User: The target is the DUF1488 domain-containing protein from the pseudomallei group.

Target sequence: MSVMKISFPQDPPPEYCARDLVVAFPALVDGEYVQCAITAEALEDHFGAASLKEDDLLTAFDLHRGKIEHAARRMLDEIGGKPVLLHSGFFRFLYE

Starting minibinder: MRRLRRINRVLNLIWAAMIEKGGPTQEEFDDFMALVLYFGDNLDRMSEEEIAEVERRAAAFEERFVNN

Predicted complex (target, then binder):
Amino acid sequence: MSVMKISFPQDPPPEYCARDLVVAFPALVDGEYVQCAITAEALEDHFGAASLKEDDLLTAFDLHRGKIEHAARRMLDEIGGKPVLLHSGFFRFLYE
Amino acid sequence: MRRLRRINRVLNLIWAAMIEKGGPTQEEFDDFMALVLYFGDNLDRMSEEEIAEVERRAAAFEERFVNN
């Protein structure tokens, strides 16, 4: 099986999407942008966001970006490079 | 735990279908995100009946957005 080449560019930067209550961030999968997102709840529950306010969510994202990107990579591999949503349930399964 | 992991995977496949194909109304999207948040908040405290309801709702979204 081919191995997908996955990276996480810093541009465009992560963006808080208030309507969806997520922080969106890009991945490059075999040269194409794929949308990733992590829920505000996951940032609060697993990454120490102080509140659900935009600044707190983005701060938690930035502090834990490496772990969030690692989780996104695992999910991208699992679903074949499709858009990813990292919610609280996902992070409870990381260590299995 | 295997049942919950399957639900988790299905929820992400629904999300991916919504992003790639489009199609949900705002109401449909809000209902889906509410299911996701409920699952994430309660996955280690749900009764058998609650898990089955999450499965039923997820299956309906899967049929709507992934299988068609």
């Amino acid at each position: 099986m081919s191995v997908m080449k996955i990276s996480f560019p810093q541009d465009p930067p992560p963006e808080y999407c208030a309507r969806d209550l997520v922080v969106a961030f890009p991945a490059l999968v075999d040269g194409e942008y794929v949308q990733c997102a992590i829920t505000a709840e996951a940032l609060e529950d697993h990454f120490g966001a102080a509140s659900l306010k935009e600044d707190d969510l983005l701060t938690a994202f930035d502090l834990h970006r490496g772990k969030i990107e690692h989780a996104a990579r695992r999910m991208l591999d699992e679903i074949g490079g499709k858009p990813v949503l990292l919610h609280s349930g996902f992070f409870r399964f990381l260590y299995e | 735990m295997r049942r919950l992991r399957r639900i988790n995977r299905v929820l992400n496949l629904i999300w991916a279908a919504m992003i790639e194909k489009g199609g949900p109304t705002q109401e449909e999207f809000d209902d889906f995100m509410a299911l996701v948040l409920y699952f994430g908040d309660n996955l280690d405290r749900m009764s058998e009946e609650e898990i089955a309801e999450v499965e039923r709702r997820a299956a309906a979204f899967e049929e709507r957005f992934v299988n068609n």

Every structure and binding outcome here comes from computation, not from experimental measurement.

What does Leu4Lys/Asn12Phe do to the binder?

Advisor: Computed binding goes down sharply. In the parent, Leu4 rests on target Phe93, and Asn12 hydrogen-bonds to the backbone of target Pro83 and Leu85. Phenylalanine cannot make those bonds and may be too bulky, though the mutant has no reliable placement to confirm this. The starting design remains the parent.

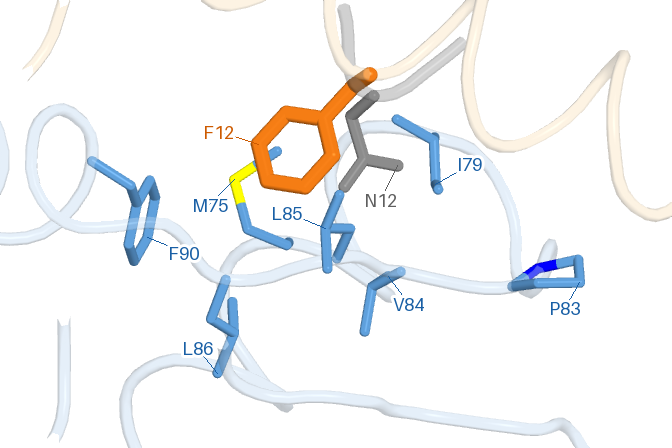
Asn12Phe near target Met75, Pro83 and Leu85, with the old side chain gray, the new one orange and target residues blue. Throughout, dashed lines are the polar contacts of just the one model drawn; the description keeps to bonds found in a majority of the models.

User: What about Val36Met/Phe39Leu in the second helix?

Advisor: This mutant is predicted to bind worse and is dropped. Met36 still lies against target His87, but Leu39 loses the contacts that the phenylalanine ring makes with target His87 and Phe93. Binder Trp15 also loses its hydrogen bond to the backbone of target Val84, so the cost may be spread across the interface.

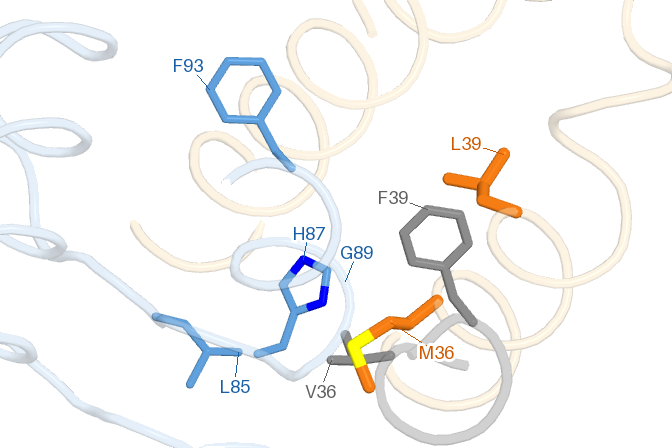
Val36Met/Phe39Leu beside target Leu85, His87 and Phe93.

User: How does Arg5Glu/Trp15Leu fare?

Advisor: It is predicted to destabilize the complex greatly, leaving no dependable bound structure. The parent's Arg5 forms a salt bridge with target Glu96, while its Trp15 covers target Ala37, Pro83, Val84 and Leu85. Glutamate reverses the charge, and leucine lacks the indole's breadth and hydrogen-bond donor. Either could be responsible, and neither is kept.

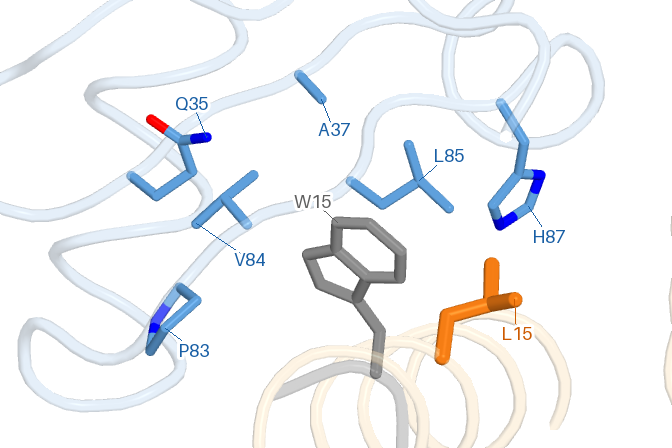
Trp15Leu with target Ala37, Pro83, Val84 and Leu85.

User: And Asn8Met/Leu43His?

Advisor: Computed binding is essentially unchanged, so the parent stays. Binder position 8 trades a hydrogen bond to target His87 for packing against target Phe90. Position 43 shifts from target Gly89 to Phe93 while staying against Arg92. The new contacts may simply offset the lost ones.

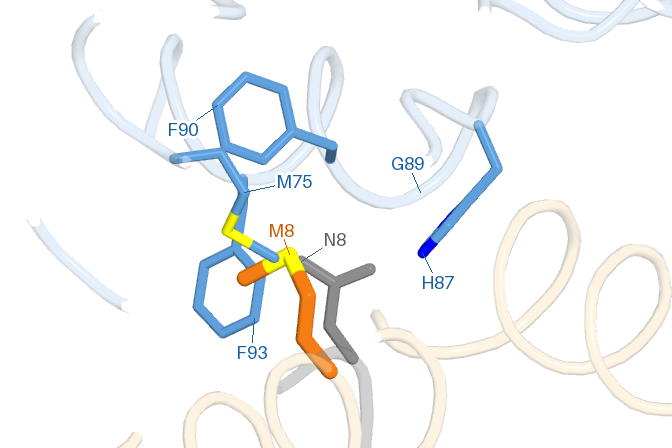
Asn8Met among target His87, Phe90 and Phe93.

User: What happens with Arg5Gln/Glu20Arg/Phe39Ser/Leu43Tyr?

Advisor: Computed binding goes down, and the set is discarded. Gln5 gives up the salt bridge to target Glu96, Ser39 only grazes target His87, and Tyr43 hardly reaches target Phe93. Arg20 meets target Pro83 as the glutamate does. Thinner packing around the target's aromatic residues is a plausible cause.

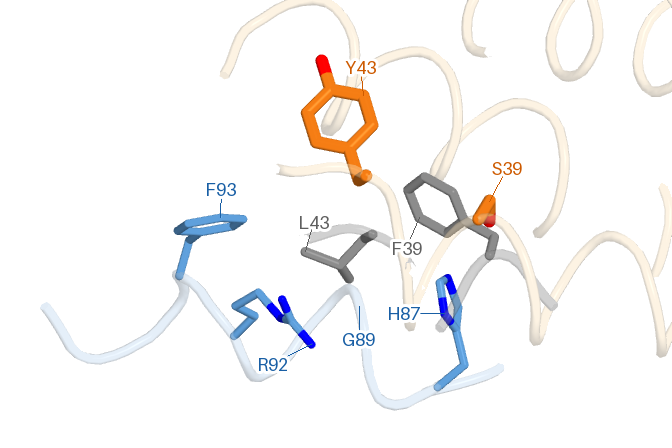
Phe39Ser/Leu43Tyr near target His87, Arg92 and Phe93.

User: What does Phe29Arg/Leu37Lys/Gly40Gln/Leu43Ser do?

Advisor: It is predicted to bind worse, despite new polar contacts. Arg29 pairs with target Asp20, Lys37 pairs with target Glu41, and Gln40 hydrogen-bonds to target Glu41 and the Ser88 backbone. However, Arg29 also approaches the positive target Arg19, and Ser43 loses leucine's packing against target Gly89 and Arg92. The polar gains may not repay the cost of shedding water. The parent stands.

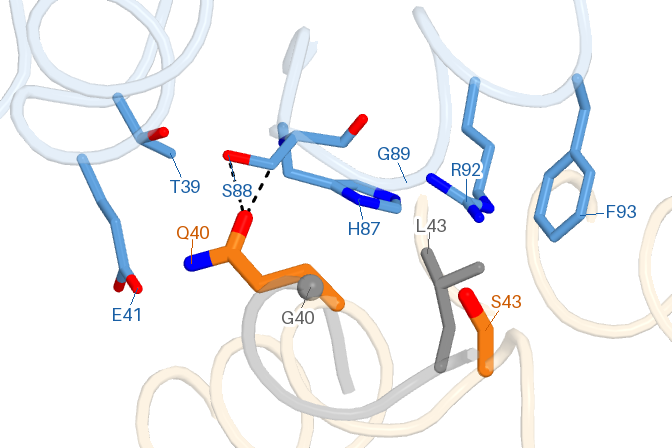
Gly40Gln/Leu43Ser with target Glu41, Ser88, Arg92 and Phe93.

User: How about Asn12Gln/Asp44Glu?

Advisor: Computed binding goes up by a wide margin, and this mutant becomes the parent. Gln12, one methylene longer, keeps the contact with target Met75 and the hydrogen bond to the Leu85 backbone, and adds packing against target Ile79 and Leu85. Glu44 exchanges a salt bridge with target Arg92 for packing against Arg92 and Phe93. Binder Arg5 also gains a hydrogen bond to the backbone of target Leu94. Extra reach probably improves the fit, but the two substitutions cannot be credited separately.

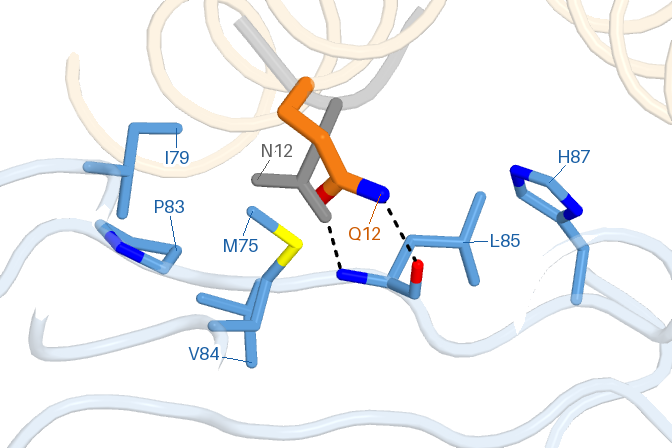
Asn12Gln among target Met75, Ile79, Pro83 and Leu85.

User: What does Asn8Phe do on its own?

Advisor: Computed binding holds level. The ring settles against target Met75, His87 and Phe90, but asparagine's hydrogen bond to His87 disappears, as does the bond from binder Arg5 to target Leu94. This looks like an even exchange, and the parent keeps Asn8.

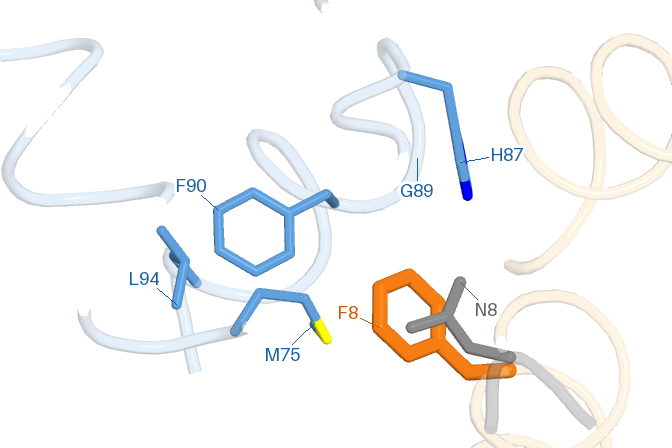
Asn8Phe beside target Met75, His87, Phe90 and Leu94.

User: And Gln26Glu/Val36Ile/Leu43Ala/Glu44Asp?

Advisor: It is predicted to bind about as well as the parent, which is retained. Glu26 loses the hydrogen bond to target Arg19, and the small Ala43 touches only target Phe93. In possible compensation, Ile36 reaches target Leu85 as well as His87, and Asp44 restores the salt bridge to target Arg92.

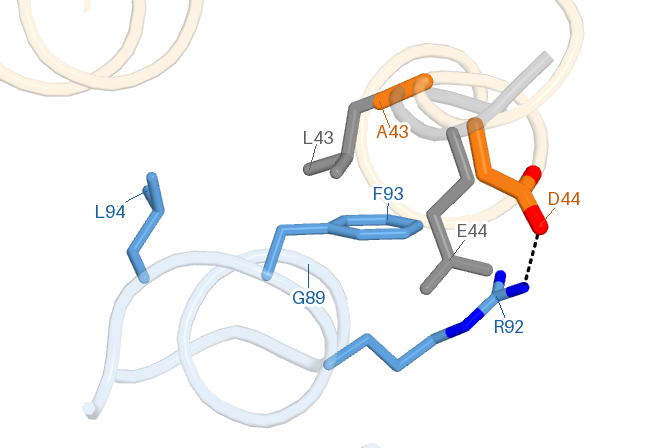
Leu43Ala/Glu44Asp near target Gly89, Arg92, Phe93 and Leu94.

User: What comes of Asn8Phe/Pro24Ser/Phe32Tyr/Leu43Tyr?

Advisor: This set is predicted to stabilize the complex, and all four substitutions enter the parent. Phe8 lies against target His87, Gly89 and Phe93, Tyr43 lies against target Arg92 and Phe93, and binder Asp41 gains a salt bridge to that arginine. Ser24 makes no lasting contact, and Tyr32 just brushes target Leu85. Flanking target Phe93 with two rings may help, but context seems to matter: Asn8Phe alone is neutral, and Leu43Tyr also appears in a mutant predicted to bind worse.

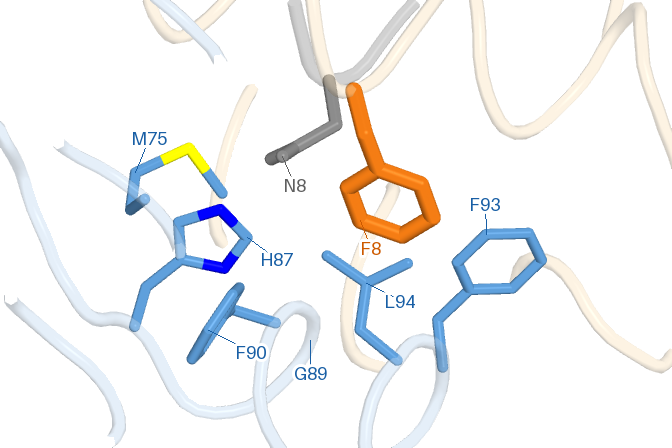
Asn8Phe with target His87, Gly89 and Phe93.

User: What about Gln12Pro/Tyr32Leu/Leu37Asp/Glu44Asp?

Advisor: Computed binding goes down steeply, with no trustworthy docking arrangement, so none is adopted. Proline probably distorts the first helix, and it cannot replace the hydrogen bond from Gln12 to target Leu85. Asp37 would also put a negative charge where leucine meets target Glu41.

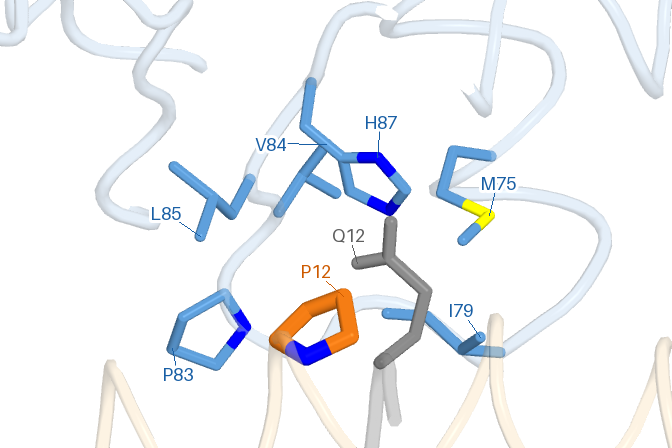
Gln12Pro near target Met75, Ile79 and Leu85.

User: How does Arg5Val/Gln12Tyr compare with the parent?

Advisor: It is predicted to bind far worse and is set aside. Its position on the target is uncertain, so only the parent's contacts offer clues. Valine may fall short of target Phe93, which Arg5 touches, and a rigid tyrosine may not fit where Gln12 sits among target Met75, Ile79 and Leu85. That echoes the Phe12 mutant, although both carry a second substitution.

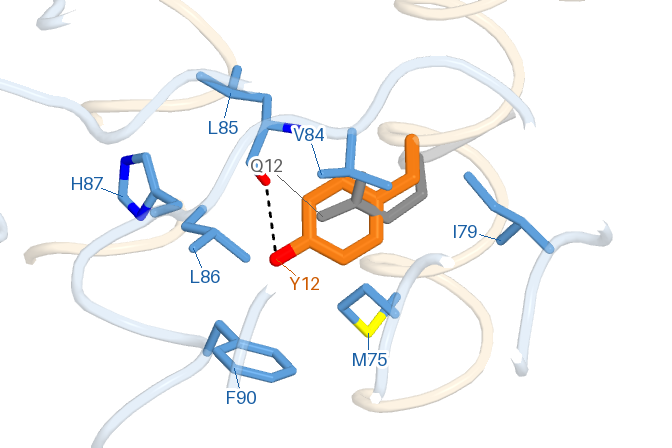
Gln12Tyr among target Met75, Ile79, Leu85 and Phe90.

User: What is the effect of Val36His?

Advisor: It is predicted to destabilize the complex, so valine stays. His36 keeps the contact with target His87 and adds a hydrogen bond to it. Yet binder Phe8 comes away from target Gly89, and binder Tyr43 from target Arg92. The larger, polar ring may gain its bond at the expense of packing nearby.

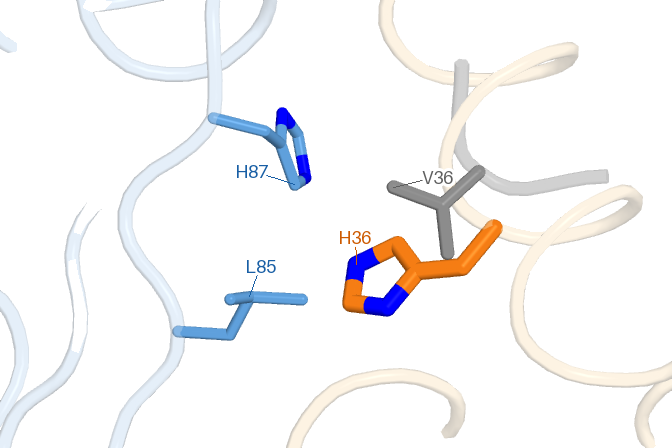
Val36His beside target Leu85 and His87.

User: And Met33Asp/Leu37Glu?

Advisor: Computed binding goes down a long way, and the pair is rejected. Asp33 gives up methionine's packing against target Leu85 and only skims target Asp20. Glu37 still touches target Glu41, but now with a matching negative charge. Lost hydrophobic contact and repulsion from these acidic target residues probably both contribute.

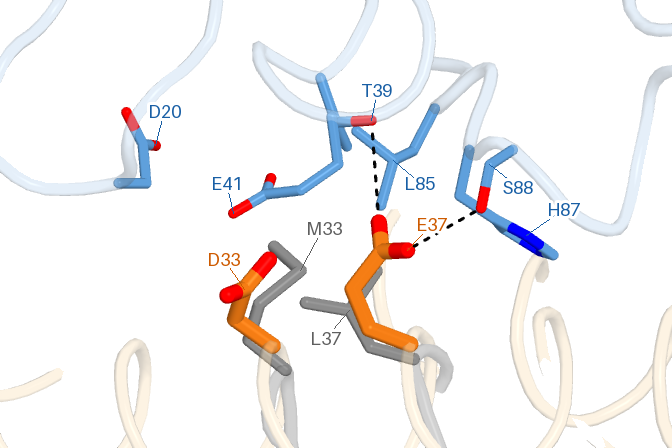
Met33Asp/Leu37Glu with target Asp20, Glu41 and Leu85.

User: What happens with Glu20Pro/Val36Leu?

Advisor: The mutant is predicted to bind much worse, and no convincing complex emerges. In the parent, Glu20 touches target Pro83 and Val36 touches target His87. Proline could disturb the end of the first helix, while leucine could crowd a site suited to a compact side chain. The parent is unchanged.

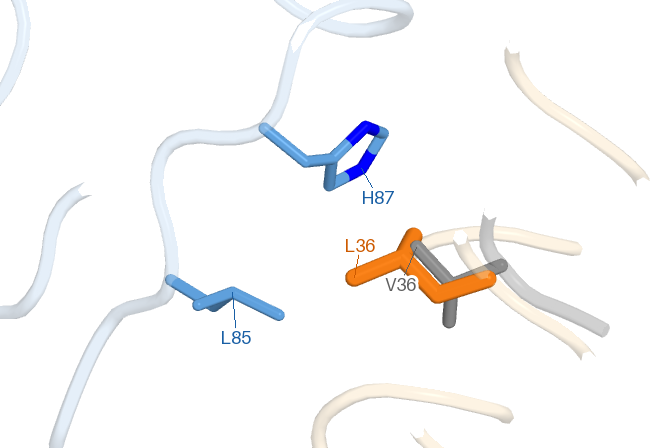
Val36Leu laid onto the parent's pose, beside target Leu85 and His87.

User: What does Met1Val do at the binder's N-terminus?

Advisor: Computed binding goes down. Met1 rests against target Phe93, whereas valine makes only glancing contact, and no other contacts change. Methionine's length appears useful even in this terminal loop, so it is kept.

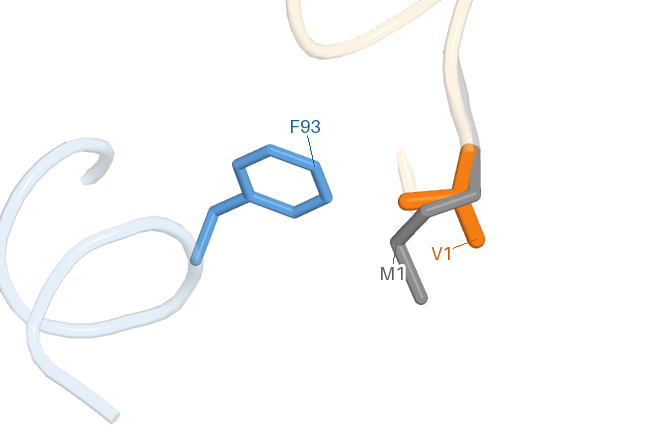
Met1Val next to target Phe93.

User: How about Ile19Val?

Advisor: There is no appreciable change in computed binding. Valine meets target Gln35 and Pro83 just as isoleucine does, which suggests that the extra carbon adds little here. Ile19 remains in the parent.

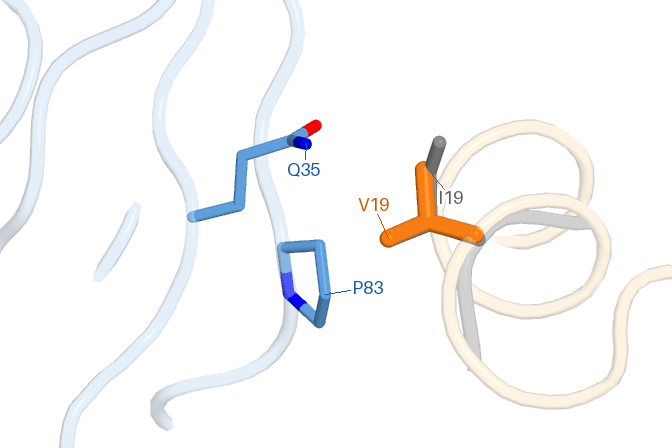
Ile19Val with target Gln35 and Pro83.

User: And Gln26Arg?

Advisor: This mutant is predicted to bind better and becomes the parent. Gln26 hydrogen-bonds to target Arg19, whereas Arg26 lies against it, bringing two positive charges close. Binder Leu13 also loses contact with target Lys82. Arginines can stack their flat guanidinium groups, but the contacts do not clearly explain the gain.

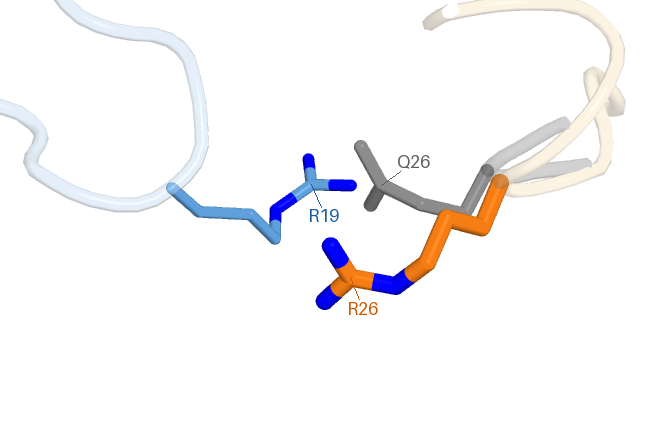
Gln26Arg beside target Arg19.

User: What does Phe8Met/Leu37Asp/Tyr43His/Asn67Leu do?

Advisor: It is predicted to destabilize the complex severely and is not carried forward. Met8 touches target Phe90 and Phe93 but leaves His87 and Gly89. His43 loses tyrosine's contact with target Arg92 and its hydrogen bond to the Phe93 backbone. Asp37 sits near the like-charged target Glu41, while Leu67 stays off the interface. Since Met8 and His43 together are neutral in the starting design, the drop may reflect repulsion at position 37 plus the loss of what the aromatic residues now provide.

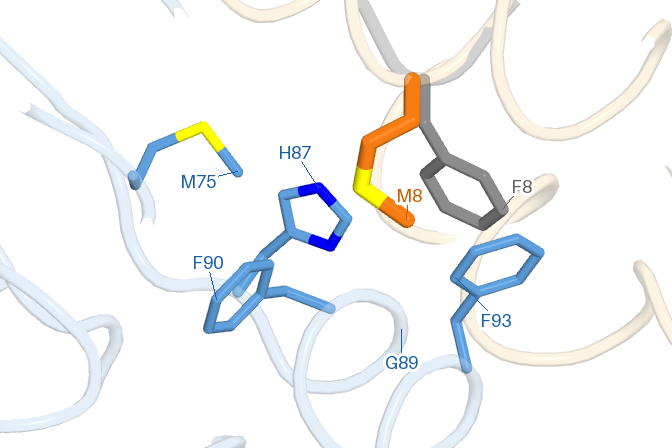
Phe8Met among target His87, Gly89, Phe90 and Phe93.

User: Which design is best overall?

Advisor: It is the parent carrying Asn8Phe/Asn12Gln/Pro24Ser/Gln26Arg/Phe32Tyr/Leu43Tyr/Asp44Glu. It is predicted to bind far better than the starting design, with a confidently modelled interface.

Final sequence: MRRLRRIFRVLQLIWAAMIEKGGSTREEFDDYMALVLYFGDNYERMSEEEIAEVERRAAAFEERFVNN

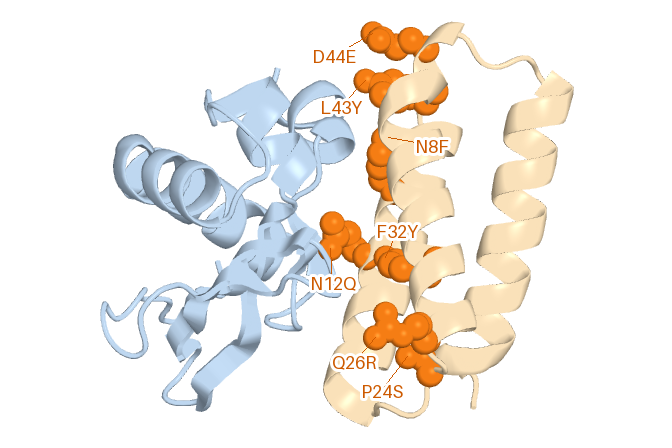
The whole final complex, with the target pale blue, the binder pale orange and side chains that differ from the start as orange spheres.

User: What does this target want from a binder?

Advisor: The predictions favor two helices that cover its hydrophobic residues and hydrogen-bond to its exposed strand. On the first helix, Gln12 and Trp15 bond to the backbone of target Leu85 and Val84 while packing around them, and binder Arg5 and Arg9 pair with target Glu78. Around target Phe93, the favored arrangement has aromatic rings at binder positions 8 and 43, supported by Leu4 and a long Met1. On the second helix, it has hydrophobic Met33 against target Leu85, compact Val36 against target His87, and Arg26 against target Arg19.

The predictions disfavor acidic residues at binder position 37 near target Glu41, aromatic rings at position 12, prolines in the first helix, histidine at 36, and smaller side chains at 1, 15 or 39. Apart from those for positions 1 and 36, these cautions are inferred from combined substitutions. Added hydrogen bonds and salt bridges are not favored when they come at the cost of the surrounding packing.